Our target was a SnoaL-like domain-containing protein from Actinomycetes, and the site in question was a largely helical surface bordered by loops and a short stretch of strand.

The target sequence, possibly one domain of the protein: MTQSNDTLFREFVEAFNTKDADRLAPYLHPDVVFHAYGDERVRGLDAVLDVWRGVFGTFAEIRFATVHQAVDGDVVIAEQVHGLGLPGRPVASVMNMAIYEIRDGRIAAWRDYTNPQYASTLVSG

The starting binder, a nanobody: QLQLVESGGGLVQAGGSMRLSCAASRNIRLDAVGWHRQAPGKQRELVAKIILDTPDYADSVKGRFTISRDNTKNTVYLQMNSLKVEDTAVYYCAAFDFEKLRLYWGQGTQVTVSS

Here is the predicted structure of the unmutated complex.
């Protein structure tokens, strides 16, 4: 059965809700480049997984859901709500926009455009 | 760009106490801050972490170690009581900056517990 980039991305999003970074690995290209706010990129599968291990270790609750998703060939553009709850705090709804480039059936580029101060304010409020 | 500097390590007799400090180069109130340790020949392990005002501890140190923070000094502390020889390790401060999605490490401080 052939998996579309639309289905691939939806499964990737659901993997976040398991809070297990190893569940993200099948969806990421070994040479993946993750770029979220700021000038430095995170390069390579192990480094990107370490980022998400840090995120999963910070939040007691993670609930990611796609609001809108558009697929243009090997590019996925997604608007999401990132439900994030710090220990002892309500789950905050953080709006997220990102672009993903698929190569060899895996995410090879991941650019996140969400304002980090906006996100930080919501989760700490 | 976050700099972390540990201090307070040294030699202590078993049953004694020691307090480690981790001074940060900026406010770390929203960072997930933790202490890790690495004994000779062993993998680095998380000992304690603090997220906002909520601490969490490894089973091996529960009831003996207390993590706390002073946000006015950008400093996180690890109070270690009832020390055992097996607590001997290099202790590292780490902070996860969830805005930049980056883990920062200090240089480590040696804790040696003698019998």
């Amino acid at each position: 059965m052939t998996q579309s980039n639309d289905t691939l991305f939806r499964e990737f999003v659901e993997a976040f809700n398991t809070k297990d970074a190893d569940r993200l690995a099948p969806y990421l290209h070994p040479d993946v480049v993750f770029h979220a706010y700021g000038d430095e990129r995170v390069r390579g599968l192990d480094a990107v997984l370490d980022v998400w291990r840090g995120v999963f270790g910070t939040f007691a609750e993670i609930r990611f859901a796609t609001v809108h998703q558009a697929v243009d060939g090997d590019v996925v553009i997604a608007e999401q709500v990132h439900g994030l709850g710090l220990p002892g705090r309500p789950v905050a709804s953080v709006m997220n926009m990102a672009i993903y480039e698929i190569r060899d059936g895996r995410i090879a580029a991941w650019r996140d455009y969400t304002n980090p101060q906006y996100a930080s304010t919501l989760v700490s409020g | 760009q976050l700099q972390l500097v540990e201090s307070g390590g040294g030699l202590v007799q078993a049953g004694g106490s020691m307090r480690l400090s981790c001074a940060a180069s900026r406010n770390i109130r929203l960072d997930a801050v933790g202490w890790h340790r690495q004994a000779p020949g062993k993998q680095r392990e998380l000992v304690a972490k603090i997220i906002l005002d909520t601490p969490d501890y490894a089973d091996s140190v529960k009831g003996r170690f207390t993590i706390s923070r002073d946000n006015t000094k950008n400093t996180v502390y690890l109070q270690m009581n009832s020390l055992k020889v097996e607590d001997t390790a290099v202790y590292y401060c780490a902070a996860f900056d969830f805005e930049k999605l980056r883990l920062y490490w200090g240089q480590g401080t040696q804790v040696t517990v003698s019998s």

Residues were numbered sequentially along each chain, not by an antibody scheme. On the target, the site took in helical residues from Asp50 to Thr58 and from Pro116 to Ser124, strand residues Phe34 and Ala36, and loop residues including Asp39, Glu40, Phe59, Leu86, Pro87 and Arg89. Every structure and every shift in binding came from computation, not measurement. Each round compared a mutation with the reference, meaning the best design up to that point.

We began in CDR2, where predicted binding after L52F was sharply reduced. The binder's Leu52 had rested against the target's Leu86 and Arg89, and with phenylalanine no reliable pose emerged. Both side chains are hydrophobic, so the trouble probably lay in the size or shape of the ring.

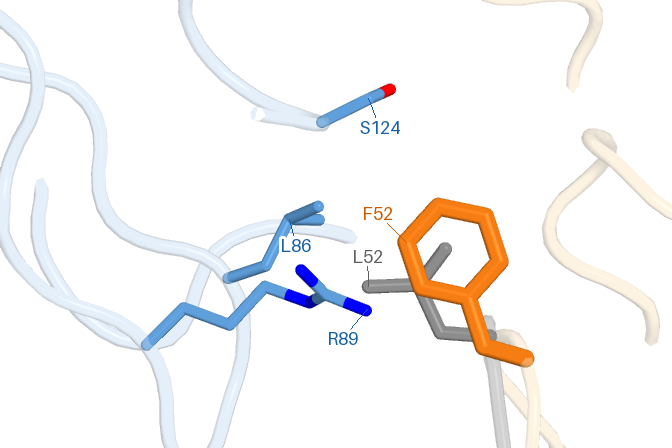
L52F beside target Leu86, Arg89 and Ser124, with the old side chain in gray, the new one in orange and target residues in blue. Each close-up shows one of several predicted models, with close polar atoms joined by dashes; some don't hold up in repeat predictions, and the text doesn't count them.

Round two set L101P against the reference, and the prediction came out worse. Leu101, in CDR3, had touched the target's Phe34 and Val51, whereas the proline variant could not be placed with confidence. Proline may have both shortened that hydrophobic reach and constrained the loop.

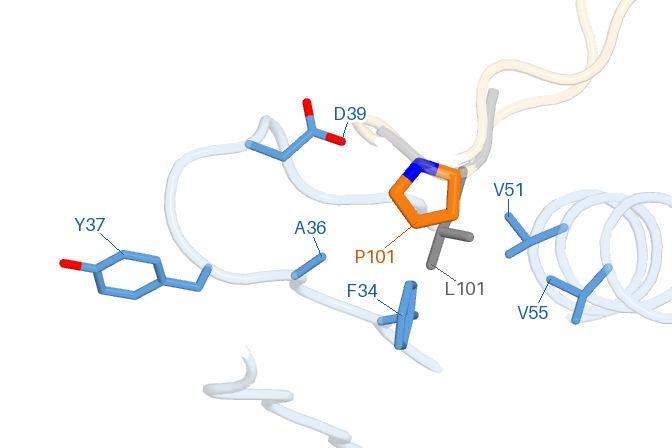
L101P near target Phe34, Ala36 and Val51.

With F98I, the modelled association seemed to improve. Phe98 in CDR3 had spanned the target's Phe59, Ser120 and Val123, and isoleucine kept only Phe59. The contacts alone did not explain the gain, though a smaller hydrophobic group may have fitted more comfortably. This variant became the reference.

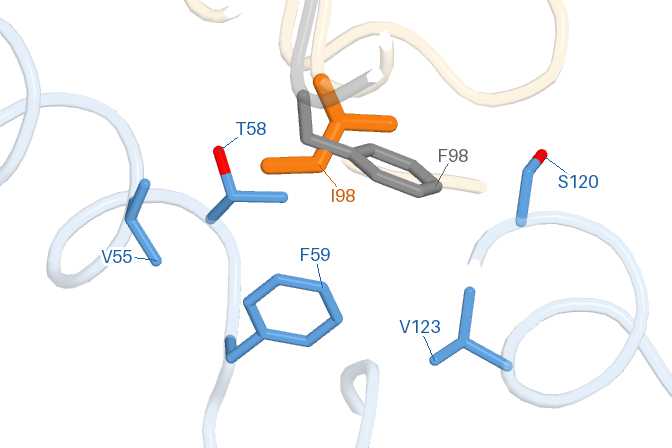
F98I among target Phe59, Ser120 and Val123.

There was reason to expect that I51V made binding stronger. In CDR2, valine lay against the target's Thr58 and Pro87 just as isoleucine had, while a salt bridge from binder Arg102 to target Asp39 disappeared. Perhaps the shorter side chain supplied the same packing with less crowding. It was carried forward alongside F98I.

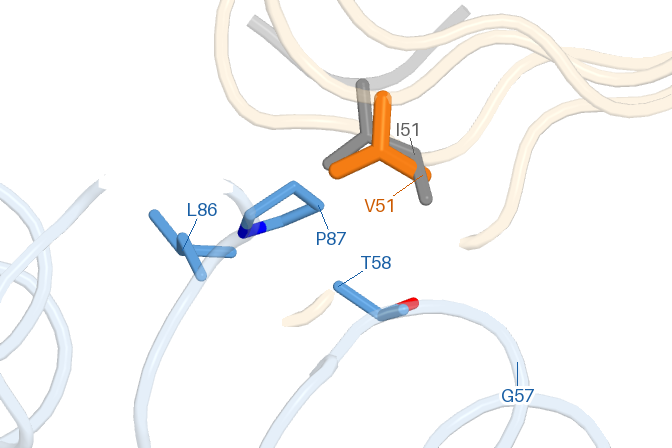
I51V beside target Thr58 and Pro87.

Binding after F96Y was predicted to fall steeply. Phe96, in CDR3, had lain across the target's Val51, Gly54 and Val55, and the tyrosine variant found no convincing pose. The only addition was a hydroxyl, which plausibly had neither room nor a hydrogen-bond partner on that nonpolar helix face.

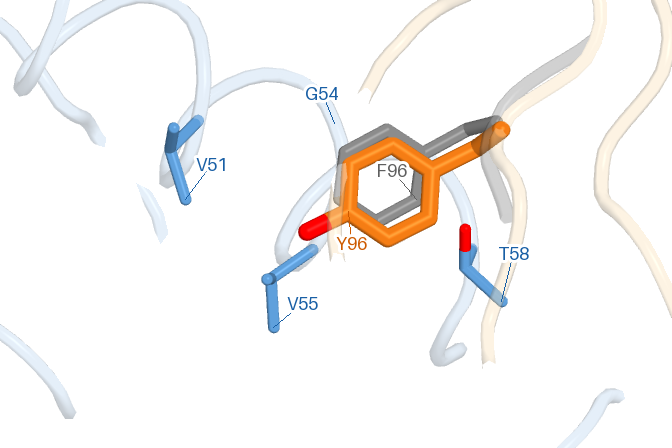
F96Y laid onto the earlier design's pose, near target Val51, Gly54 and Val55.

Compared with the reference, L52D was computed to be far worse. No dependable pose remained to replace the leucine's packing against target Leu86 and Arg89. You might have pictured aspartate pairing with that arginine, but the position apparently relied on nonpolar contact, which an arginine's long stem can also offer.

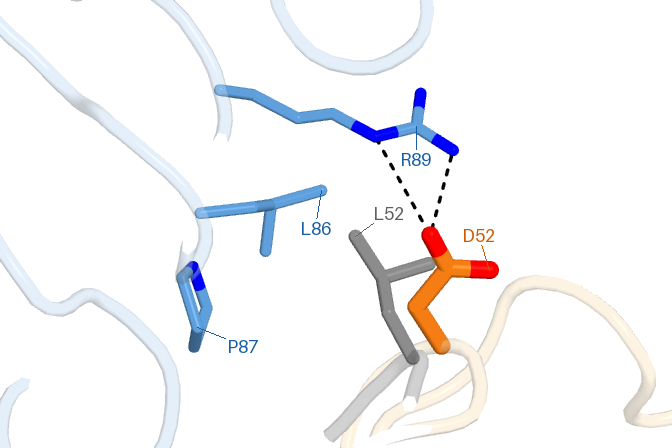
L52D beside target Leu86, Pro87 and Arg89.

With F96V, the predicted association seemed to hold. Valine kept the target's Gly54 and Val55 but lost its Val51, and the pose shifted. Binder Leu101 picked up target Ala36 and Trp52, binder Arg102 met target Glu40, and binder Leu30 left target Ser124. The new contacts may have offset the losses, and the reference kept Phe96.

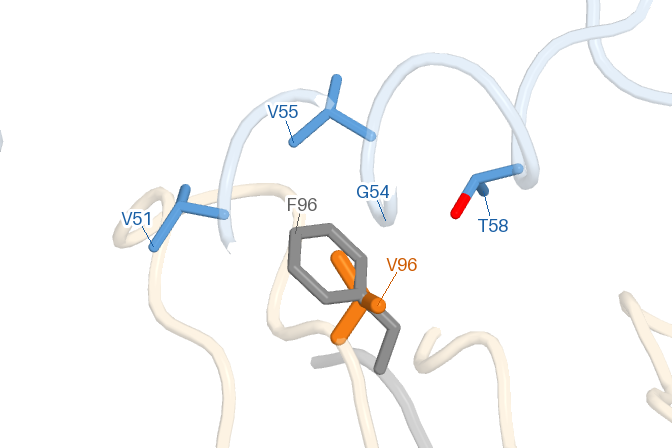
F96V facing target Val51, Gly54 and Val55.

We could expect E99L to make binding neither stronger nor weaker. Glu99 in CDR3 had touched the target's Pro116 and Ser120, and leucine touched only Pro116. The negative charge therefore seemed dispensable, but extra hydrophobicity bought nothing, and the glutamate stayed.

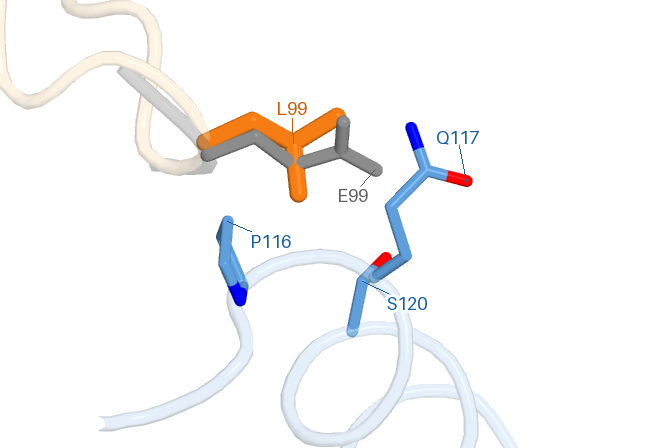
E99L near target Pro116, Gln117 and Ser120.

Modelled binding after A32G was greatly reduced. Ala32 in CDR1 had sat against the target's Thr58, which glycine only grazed, and new packing between binder Lys49 and target Gly57 did not compensate. The methyl group may have filled a small gap, or glycine may have loosened the backbone.

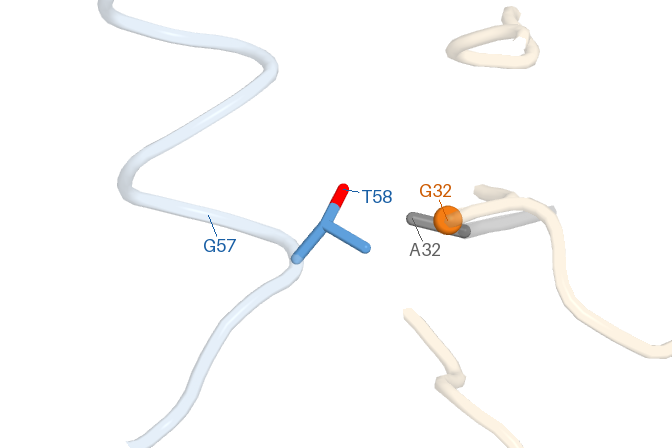
A32G beside target Gly57 and Thr58.

Round ten compared L30D with the reference and predicted it to be worse. Leu30 in CDR1 had leaned on the target's Ser124, while aspartate met Val123 instead. In this design, putting a charge beside a nonpolar side chain may have carried a cost.

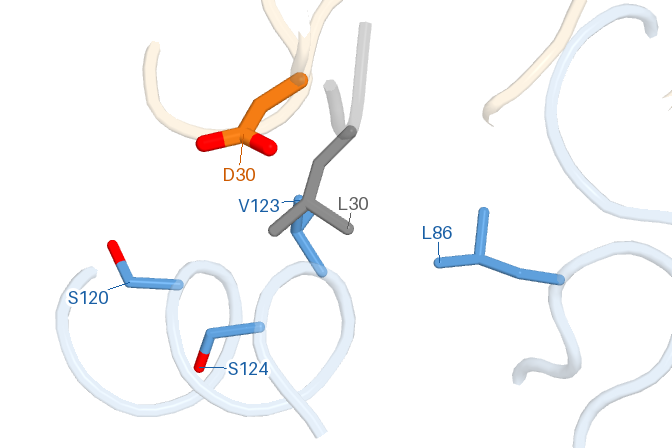
L30D near target Val123 and Ser124.

With K49S, the computed association seemed to deteriorate badly. Lys49 in CDR2 had made a hydrogen bond to the backbone of target Gly57, and serine held no lasting contact. Serine can donate a hydrogen bond too, but presumably it was too short to reach.

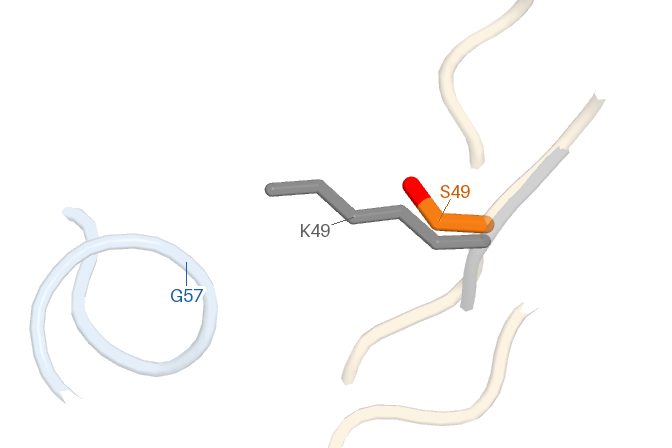
K49S opposite target Gly57.

There were grounds to expect that T54W weakened binding. Thr54 in CDR2 had touched the target's Pro87, and tryptophan covered both Pro87 and Gly88. The wider contact did not explain the loss, although such a bulky ring may have sat awkwardly against the loop.

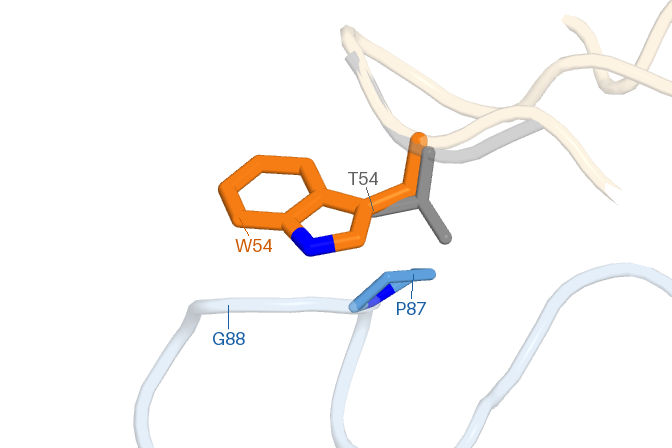
T54W beside target Pro87 and Gly88.

Predicted binding after F96L was reduced. Like valine before it, leucine kept the target's Gly54 and Val55 and gave up its Val51. Binder Leu101 gained target Trp52 and binder Leu103 gained target Asp50, apparently without making up the difference. Since the smaller valine had been tolerated, size alone could not account for this.

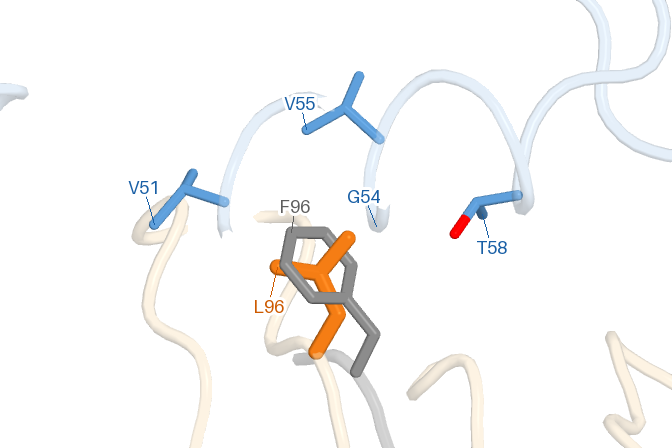
L96 replacing Phe96 (F96L), facing target Val51, Gly54 and Val55.

Set against the reference, I98W was modelled as far worse. In that reference, binder Ile98 lay against target Thr58, whereas tryptophan met Phe59. Recall that isoleucine had also outranked phenylalanine here, so both rounds suggested a spot better suited to a compact aliphatic group than to an aromatic ring.

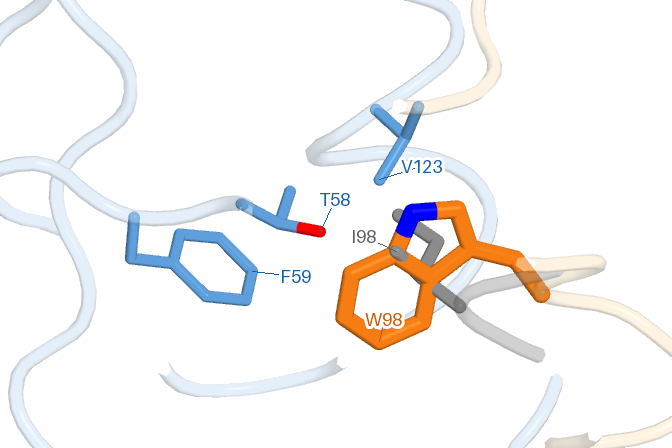
I98W among target Thr58, Phe59 and Val123.

With L52W, the predicted association seemed to deteriorate severely. The leucine's fit against target Leu86 and Arg89 again gave way to an uncertain pose. Two aromatics and an acid had now fared alike, which pointed to a need for both nonpolar character and moderate size.

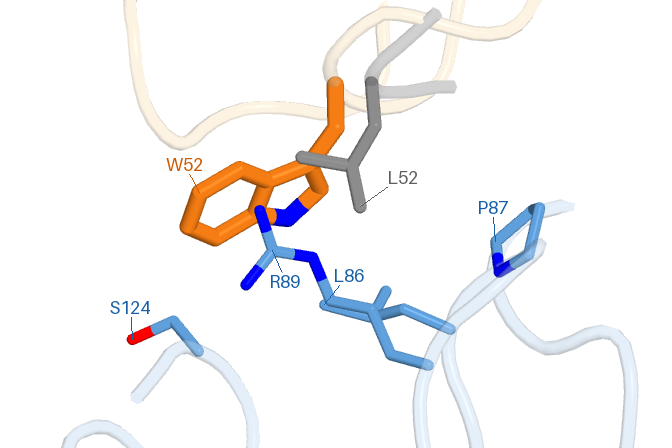
L52W near target Leu86, Pro87 and Arg89.

There was reason to expect that L103W made binding much stronger. Leu103 in CDR3 had had no consistent contact with the target. Tryptophan settled against the target's Asp50 and Gly54 and formed a hydrogen bond to the Asp50 backbone. Glycine leaves a helix surface open, so the broad indole probably found room to lie close, with its ring NH available as a donor. This mutation joined F98I and I51V in the reference.

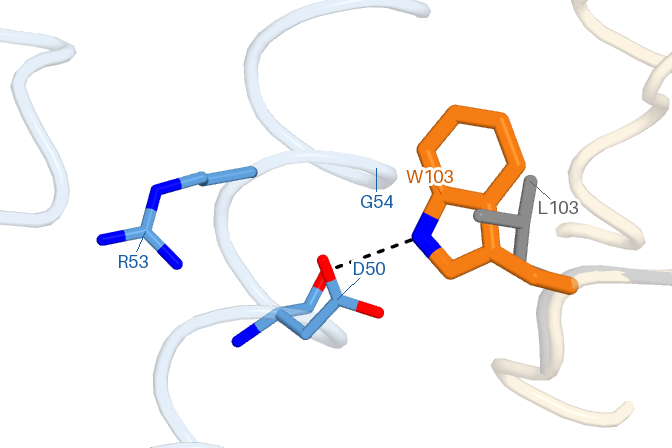
L103W beside target Asp50, Arg53 and Gly54.

Binding after L30D, now tried on the updated reference, was predicted to be about unchanged. The binder's contact with target Ser124 was lost, and this time aspartate found no regular partner. The same mutation had been harmful earlier, so perhaps it mattered that the charge now stayed clear of target Val123, or that Trp103 anchored the binder elsewhere.

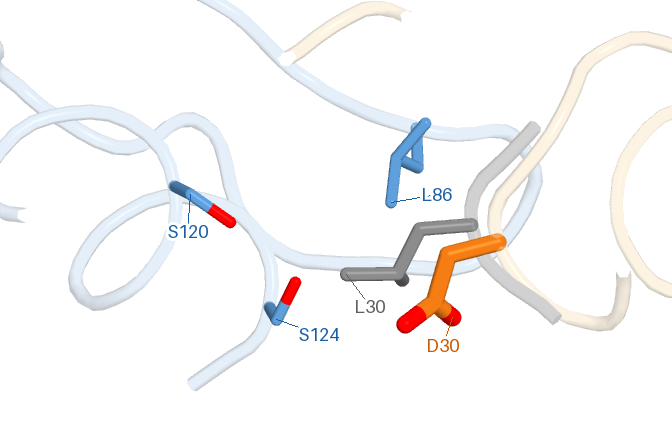
L30D near target Leu86, Ser120 and Ser124.

Relative to the reference, R102M was computed to be roughly equivalent. By then Arg102 in CDR3 only brushed the target's Asp39 and Glu40, and methionine only brushed Glu40. The positive charge seemed to contribute little despite its acidic neighbours, and the mutation was not kept.

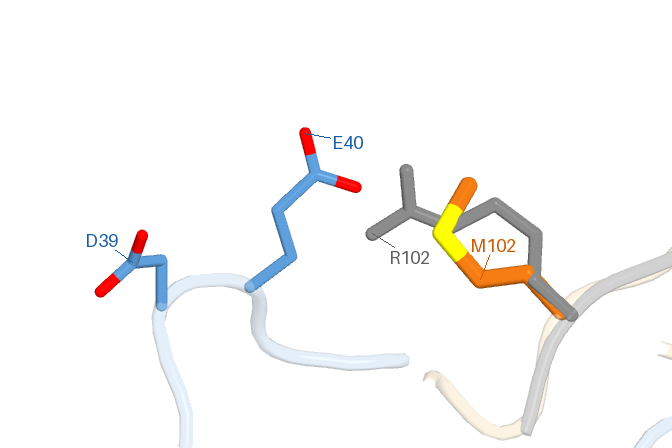
R102M beside target Asp39 and Glu40.

With L30Q, the modelled association seemed to hold. Glutamine traded the leucine's contact with target Ser124 for one with Val123. In this background the position appeared to accept nonpolar, polar and charged side chains, and the reference retained leucine.

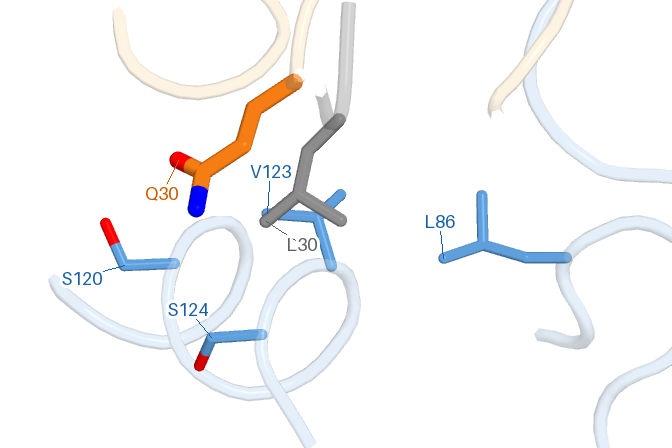
L30Q near target Ser120, Val123 and Ser124.

The best design of the series therefore carried I51V, F98I and L103W. It was predicted to bind far better than the start, and its interface was modelled with confidence.

Its sequence: QLQLVESGGGLVQAGGSMRLSCAASRNIRLDAVGWHRQAPGKQRELVAKIVLDTPDYADSVKGRFTISRDNTKNTVYLQMNSLKVEDTAVYYCAAFDIEKLRWYWGQGTQVTVSS

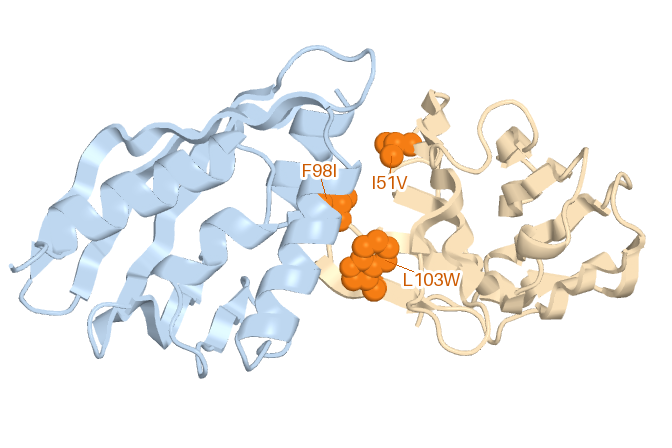
The whole final complex, with the target in pale blue, the binder in pale orange and the side chains that differ from the start as orange spheres.

So what did this target want from a binder? The predictions favored a hydrophobic CDR3 along the helix running from target Asp50 to Thr58. That meant tryptophan at binder position 103 for packing and a backbone hydrogen bond, phenylalanine at 96, with valine tolerated in a shifted pose, compact isoleucine at 98 beside target Val55 and Phe59, and leucine at 101 against target Phe34. In the binder's other loops, they favored small Ala32 and Val51 against target Thr58, a long Lys49 reaching the backbone of target Gly57, and Leu52 against target Leu86 and Arg89.

Binder positions 99 and 102 tolerated the substitutions tried, as did 30 once Trp103 was present. The predictions argued against aromatics at 52 and 98, aspartate at 52, tryptophan at 54, tyrosine or leucine at 96, proline at 101, and shortening the side chains at 32 or 49. Added bulk paid off only at 103, where it brought a previously idle position into contact with the helix.